# Mutational analysis of a nanobody against a KfrA domain protein

The target is a KfrA N-terminal DNA-binding domain-containing protein from Sphingomonadaceae.

Target sequence: MTDALTPQECLERARMHERLASTTADASARTMHQAMASEFRRRAEAGSSGPAQRPGTPVVEMVQPVQ

Starting nanobody, numbered sequentially along the chain: QVQLVESGGGVVQPGRSLRLSCAASGFTGGVIFSGWYRQAPGKQRELVASIITGDGSINYADSVKGRFTISRDNSKNTMYLQMNSLKPEDTAVYYCARLAILDPGGLYFRIYWGQGTQVTVSS

Here is the predicted structure of the unmutated complex.
């Protein structure tokens, strides 16, 4: 199982899907990329509301896969 | 478990209307896209109409724009396709589909398909 993506990783995924949507001729693939991009942007916004800690800070150790 | 069931297909004359339904069950979240596809004999399956869950965007194939309307009733977990001014070229098996994210990190996606409902437009 992969841990949840950071806000920056979510933005990178959103931008990737946006690029694929803009260059894909197939309407089904294009719409799926648009849906994925929309979701990753939503996740990036949700995760960026409280950036009090830097990556690697030992203060947060207990992380459960499903929080 | 997860199930999509289409209904409402049939044989109709050109110019008539049909309404397709897609009842969904077993989804626990993560759905980011819902849509209708169709496949005529010897042709590739094509997207007809879709709704993106996050922003509510609706898209139609050019060949059906102005004639078909996608909608949903969240209380019944059901999606619809109203098909007006039907043409012989609309003859196909119609499938509903949903795209869902399976994991918290958003790395795994699955598209789910119904079994299809036949629409035949013939005089």
């Amino acid at each position: 199982m992969t841990d949840a993506l950071t806000p920056q990783e979510c933005l990178e995924r959103a931008r990737m899907h946006e690029r694929l949507a803009s260059t894909t001729a197939d309407a089904s693939a294009r719409t799926m990329h648009q849906a994925m991009a929309s979701e990753f942007r939503r996740r990036a916004e949700a995760g960026s509301s409280g950036p009090a800690q830097r990556p690697g800070t030992p203060v947060v150790e207990m992380v459960q896969p499903v929080q | 478990q997860v199930q999509l069931v289409e209904s409402g297909g049939g044989v109709v004359q050109p110019g008539r209307s049909l309404r397709l339904s897609c009842a969904a069950s077993g989804f626990t979240g993560g759905v980011i896209f819902s849509g209708w596809y169709r496949q005529a004999p010897g042709k590739q399956r094509e997207l007809v109409a879709s709704i993106i869950t996050g922003d509510g965007s609706i898209n139609y194939a050019d060949s059906v724009k102005g004639r078909f309307t996608i909608s949903r009733d969240n209380s019944k977990n059901t999606m619809y396709l109203q098909m007006n001014s039907l043409k012989p070229e609309d003859t196909a098996v119609y499938y509903c589909a949903r795209l869902a994210i399976l994991d918290p990190g958003g790395l795994y996606f699955r598209i789910y398909w119904g079994q299809g409902t036949q629409v035949t437009v013939s005089s």

All structures and binding effects described here are computed predictions, not experimental measurements.

## 1. Positions 52 and 105

The first mutant changes I to G at position 52 and G to K at position 105. Binder I52, in CDR2, rests against target T31, Q34 and A35, while G105, in CDR3, grazes target D3, A4, L5 and F40.

Think of this pair as a predicted downgrade to binding, leaving the starting design as the incumbent. The mutant cannot be placed reliably, perhaps because glycine removes the packing that isoleucine supplies.

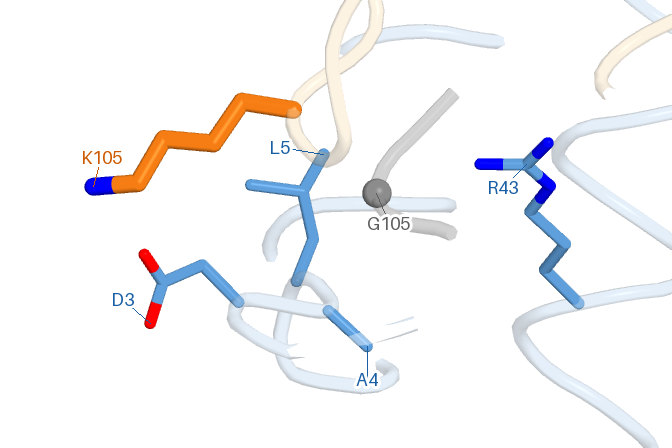
G to K at position 105 near target D3, A4, L5 and R43, with the old side chain gray, the new one orange and target residues blue. In every panel, a dashed line is a polar contact in that particular model; a bond that most other predictions lack is treated as absent in the text.

## 2. Positions 32 and 54

I to Y at position 32 accompanies G to L at position 54. Binder I32, in CDR1, lies against target A35, M36 and E39; G54, in CDR2, skims target S38.

The model's output is severely impaired binding, and the incumbent stays. No dependable pose emerges. Both replacements add bulk, which may crowd the target helix.

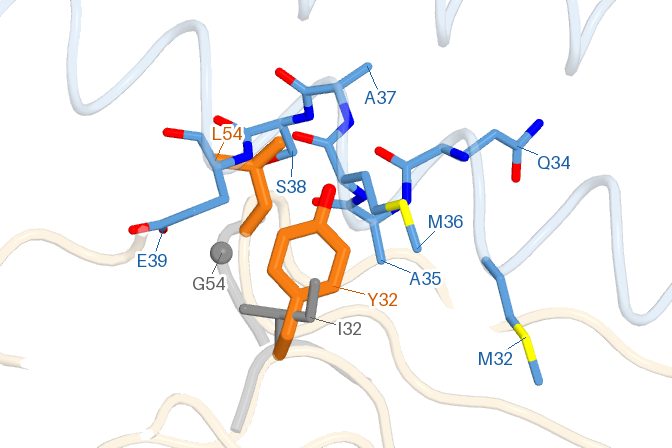
I to Y at position 32 and G to L at position 54, overlaid on the incumbent's pose near target A35, M36, S38 and E39.

## 3. Positions 33 and 52

This mutant combines F to T at position 33 with I to S at position 52. Both original residues cover target T31 and A35, and I52 also reaches Q34.

If these mutations are introduced, the predicted verdict is impairment. The binding geometry becomes uncertain, plausibly because small polar side chains cover this patch poorly.

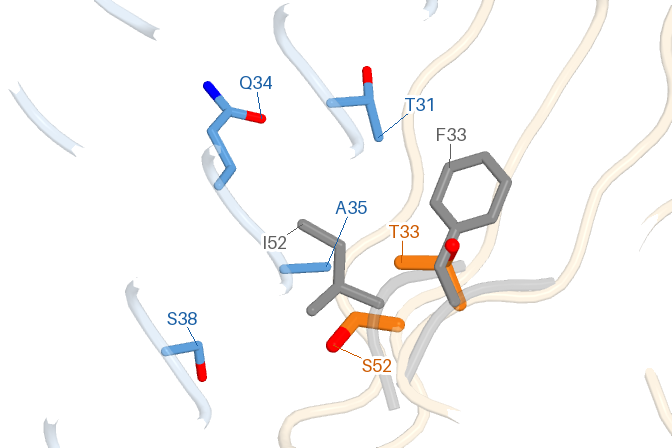
F to T at position 33 and I to S at position 52, overlaid on the incumbent's pose near target T31, Q34 and A35.

## 4. Positions 50 and 111

S to T at position 50 joins I to V at position 111. Binder S50, in CDR2, brushes target T31; I111, in CDR3, leans on target M32.

With this pair, modelled binding deteriorates against the incumbent. No trustworthy pose shows why, although valine may be too short to meet the methionine well.

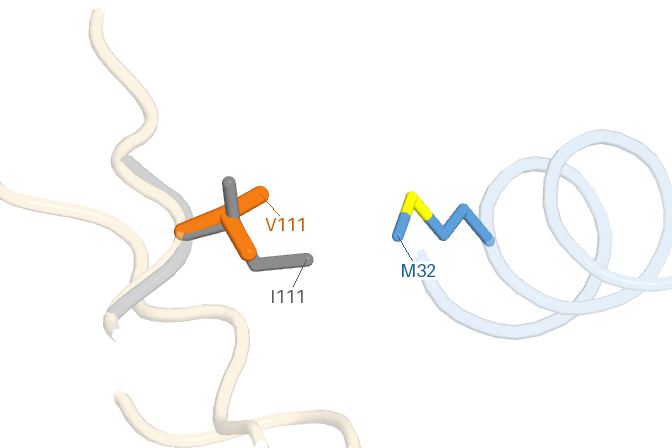
I to V at position 111, overlaid on the incumbent's pose beside target M32.

## 5. Positions 52 and 105

Here the mutations are I to A at position 52 and G to Y at position 105. The isoleucine meets target T31, Q34 and A35, and the glycine skirts the target's N-terminus and F40.

Think of them as an expected downgrade to binding. The complex is poorly defined. Every shortening of I52 so far loses, suggesting that its bulk matters, though each has a companion mutation.

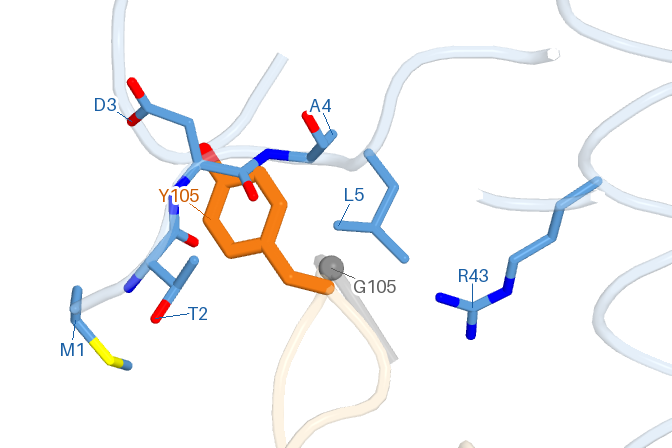
G to Y at position 105, overlaid on the incumbent's pose near target D3, A4, L5 and R43.

## 6. Positions 55 and 101

D to T at position 55 comes with I to V at position 101. Binder D55, in CDR2, lightly contacts target S38, while I101, in CDR3, lies along target E39.

The model returns impaired binding. Placement is unreliable, but valine might cover less of the glutamate's nonpolar stem.

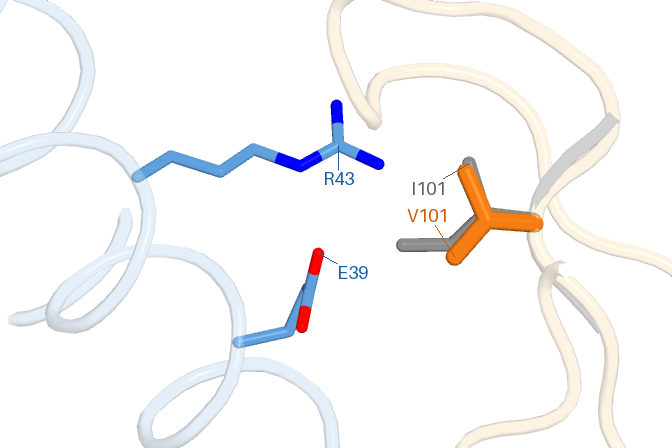
I to V at position 101, overlaid on the incumbent's pose near target E39 and R43.

## 7. Positions 101 and 103

CDR3 receives I to D at position 101 and D to E at position 103. Binder I101 adjoins target E39, and D103 just reaches target R43.

If both are introduced, binding is predicted to suffer. No firm pose results; an aspartate facing E39 could replace packing with charge repulsion.

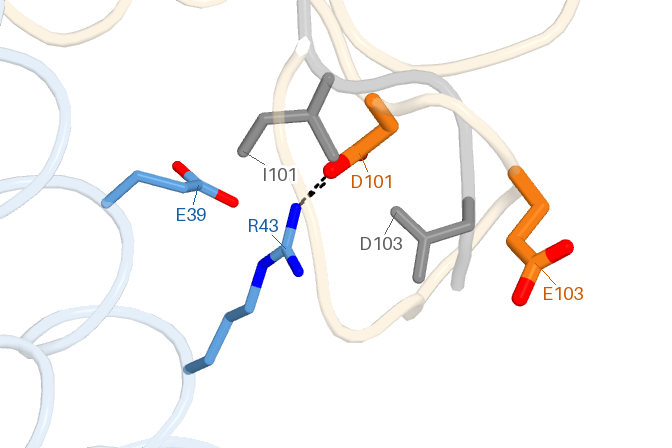
I to D at position 101 and D to E at position 103, with target E39 and R43.

## 8. Positions 50 and 109

S to L at position 50 is paired with F to R at position 109. Binder S50 grazes target T31, and F109, in CDR3, sits against target M36.

Predicted binding falls far below that of the incumbent, still the starting design. The mutant finds no convincing placement. Arginine may suit the hydrophobic contact poorly, or leucine may crowd T31.

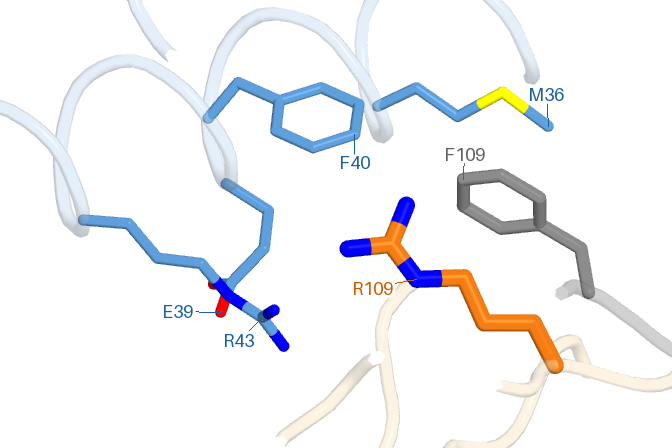
F to R at position 109, overlaid on the incumbent's pose near target M36, E39, F40 and R43.

## 9. Position 111

The sole mutation is I to L at position 111, where the binder's isoleucine contacts target M32.

Think of it as a predicted upgrade to binding; this mutant becomes the incumbent. In a shifted pose, L111 keeps target M32, adds M62 and forms backbone hydrogen bonds with E61 and V63 in the target's tail. Binder L107 and F109 also bond to the backbone of target V59, and F109 meets V60. Leucine's different branching may fit M32 better or ease this backbone pairing.

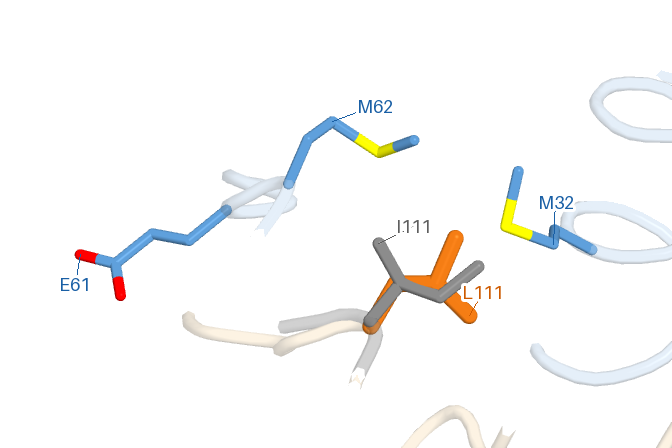
I to L at position 111, with the old binder overlaid on the new pose near target M32, E61 and M62.

## 10. Positions 32 and 103

The new incumbent receives I to F at position 32 and D to H at position 103. Binder I32 covers target A35, M36 and E39; D103 skims target T2 and R43.

The model's output is greatly impaired binding, without a reliable pose. Both aromatic replacements of I32 accompany large losses, suggesting limited room, although neither is tested alone.

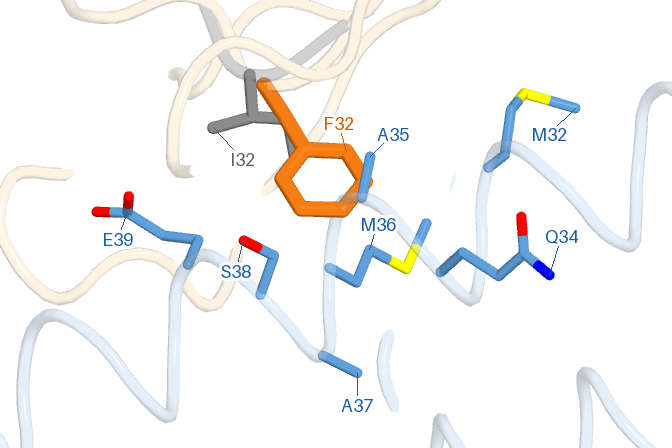
I to F at position 32, overlaid on the incumbent's pose near target A35, M36 and E39.

## 11. Positions 52 and 103

I to M at position 52 joins D to Y at position 103. Binder I52 rests on target T31, Q34 and A35, while D103 brushes target T2 and R43.

If this pair is introduced, the computed verdict is severe impairment. The geometry is unresolved. Flexible methionine may not reproduce isoleucine's shape, but the tyrosine could equally be responsible.

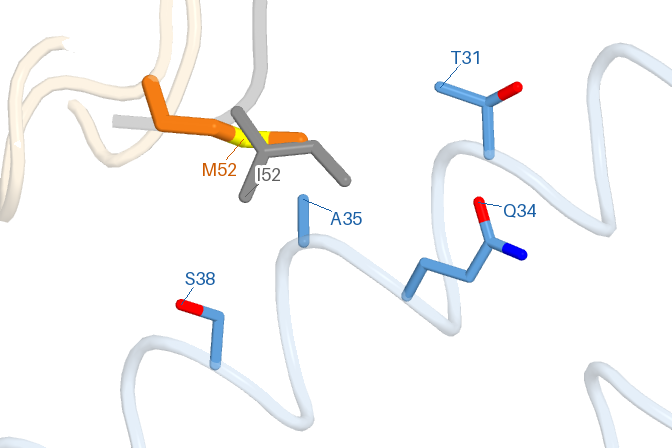
I to M at position 52, with target T31, Q34, A35 and S38.

## 12. Position 110

This mutant carries R to N at position 110. Binder R110, in CDR3, forms a salt bridge with target E61 and lies against V63.

Modelled binding holds roughly steady, and the incumbent is retained. N110 only grazes V63, and the binder loses its backbone bonds to target V59 and the contact between its F109 and target F40. These tail interactions therefore seem to contribute little.

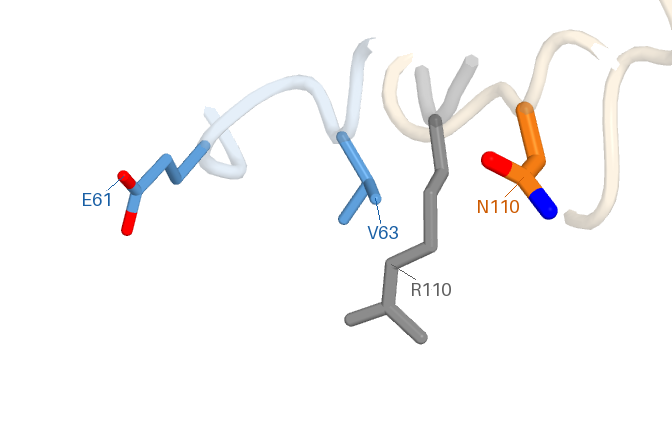
R to N at position 110, with target E61 and V63.

## 13. Positions 55 and 106

D to T at position 55 returns, with G to H at position 106. Binder D55 skims target S38; G106, in CDR3, lightly contacts target R13, F40 and R43.

Think of the pair as a predicted upgrade, and both mutations carry forward. T55 remains marginal, whereas H106 meets target D3. The pose shifts, bringing binder L107 against target F40 and R43 and binder F109 against E39, while their contacts with target V59 and V60 disappear. Closer helix packing may explain the gain, though neither mutation is isolated.

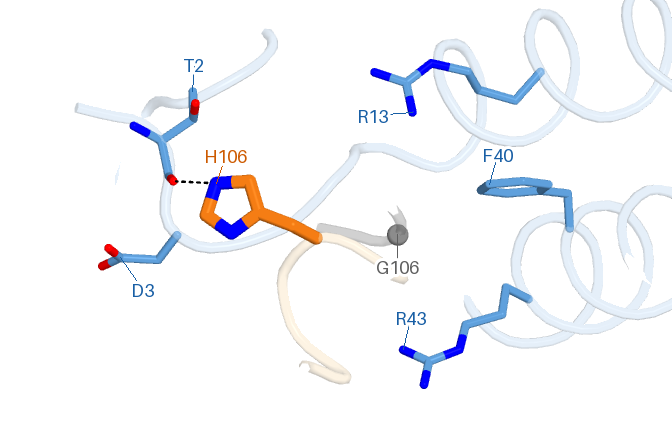
G to H at position 106, with target D3, R13, F40 and R43.

## 14. Positions 33 and 109

F to S at position 33 accompanies F to V at position 109. Binder F33 now contacts target T31, and F109 spans target M36, E39 and F40.

The model returns much weaker binding. No credible pose remains, plausibly because removing both rings strips away too much hydrophobic surface.

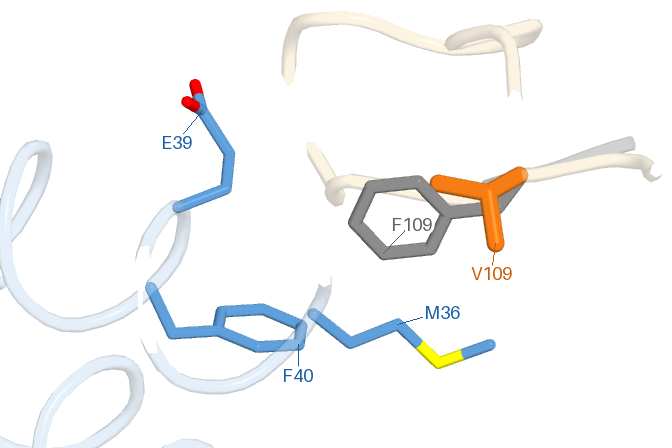
F to V at position 109, overlaid on the incumbent's pose near target M36, E39 and F40.

## 15. Positions 104 and 111

The mutations are P to D at position 104 and L to P at position 111. Binder P104 hydrogen-bonds through its backbone to target R43; L111 rests on target M32.

If both are introduced, binding is expected to deteriorate sharply. D104 gains a salt bridge with R43 and P111 still meets M32, but the pose shifts. Binder L47 leaves target S28, I101 leaves target E39, and Y37 moves its hydrogen bond to the S28 backbone. Proline's constrained backbone may distort the base of CDR3.

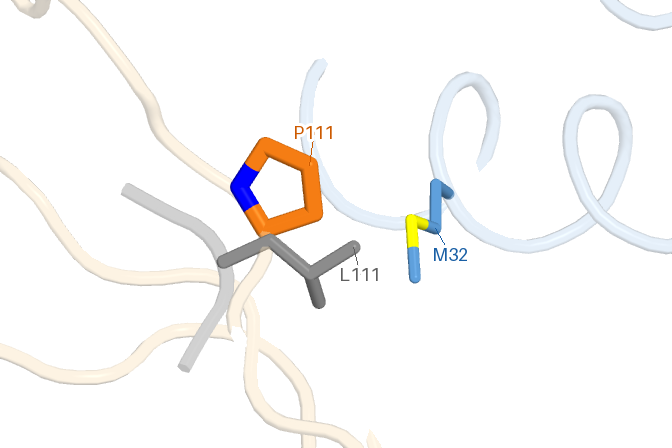
L to P at position 111, with target M32.

## 16. Positions 30 and 104

G to R at position 30 is combined with P to D at position 104. Binder G30, in CDR1, has no persistent target contact, while P104 has its backbone bond to target R43.

Predicted binding improves, making this mutant the incumbent. In a shifted pose, R30 forms a salt bridge with target E39 and lies against R42 despite their like charges. D104 makes no lasting contact, and binder F109 releases E39. The salt bridge is a plausible cause, although R30 is not tested alone.

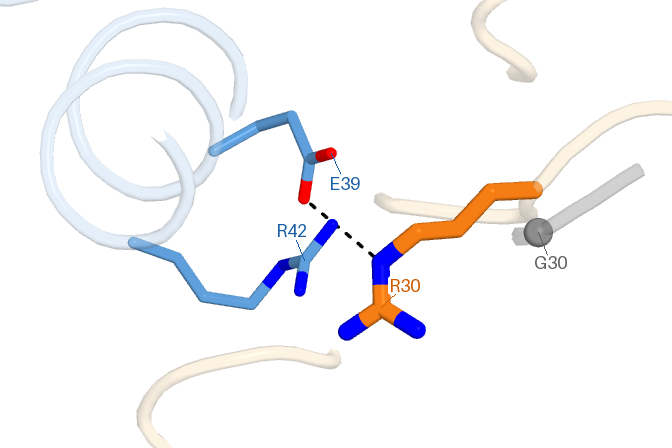
G to R at position 30, with target E39 and R42.

## 17. Position 105

This mutant changes G to N at position 105, where the incumbent's glycine has no consistent target contact.

Think of it as a large predicted downgrade. N105 meets target D3 and A4, and binder D104 gains a backbone hydrogen bond to target R43. These added contacts do not explain the loss.

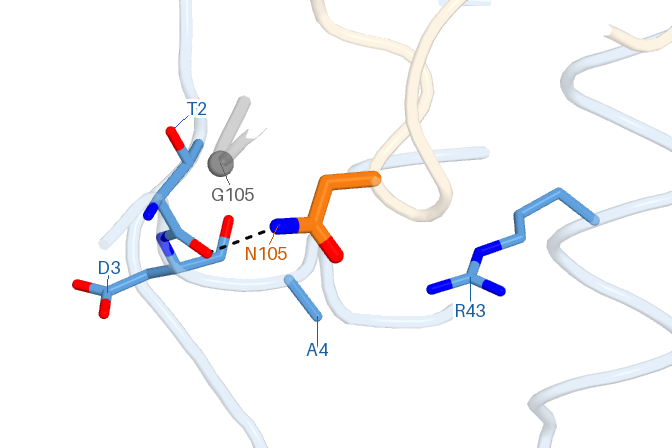
G to N at position 105, with the old binder overlaid on the new pose near target D3, A4 and R43.

## 18. Position 105

G to S at position 105 gives the same unengaged binder site a smaller side chain than asparagine.

The model's output is again greatly impaired binding. S105 grazes target D3 and A4, and the pose shifts. Binder D104 forms a salt bridge with target R43, while R30 loses its packing against target R42 and approaches the like-charged R43. With lysine and tyrosine also appearing in losing mutants, the loop may need a backbone shape that glycine adopts most easily.

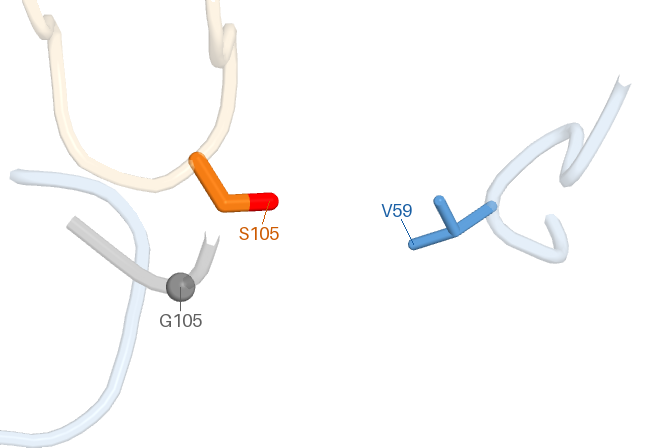
G to S at position 105, with the old binder overlaid on the new pose and target V59 drawn.

## The resulting design and the target's preferences

Mutant 16 is the best overall, carrying R30, T55, D104, H106 and L111. Its predicted binding is far better than the starting design's, with moderate confidence in the interface.

Final sequence: QVQLVESGGGVVQPGRSLRLSCAASGFTGRVIFSGWYRQAPGKQRELVASIITGTGSINYADSVKGRFTISRDNSKNTMYLQMNSLKPEDTAVYYCARLAILDDGHLYFRLYWGQGTQVTVSS

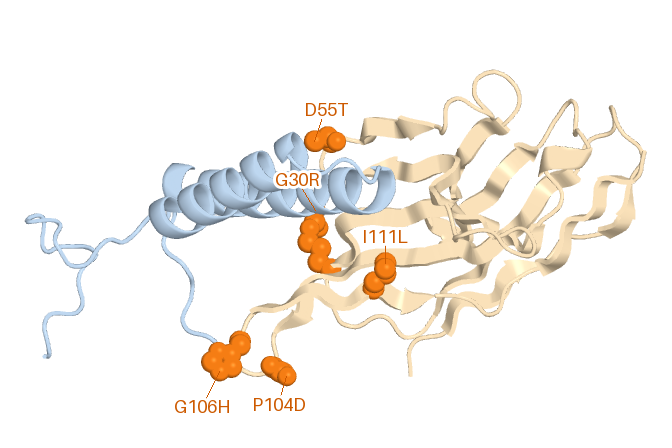
The final complex, with the target pale blue, the binder pale orange and side chains that differ from the start as orange spheres.

The predictions favor hydrophobic coverage of the target's helical face from T31 to R43. Binder I32, F33 and I52 surround target A35; L99 and L111 meet target M32; F109 covers target M36 and F40; and I101 and L107 lie along target E39 and R43, respectively. Framework Y37 and L47 hold target S28, and binder R30 offers E39 a complementary charge.

The clearest preferences, supported by single mutations, are leucine at position 111 and glycine at position 105. Paired mutations more tentatively favor isoleucine at positions 32, 52 and 101 and phenylalanine at positions 33 and 109. They argue against aromatic rings at position 32, proline at position 111, and shrinking or charging the hydrophobic contacts. Contacts with the target's C-terminal tail appear dispensable in these models.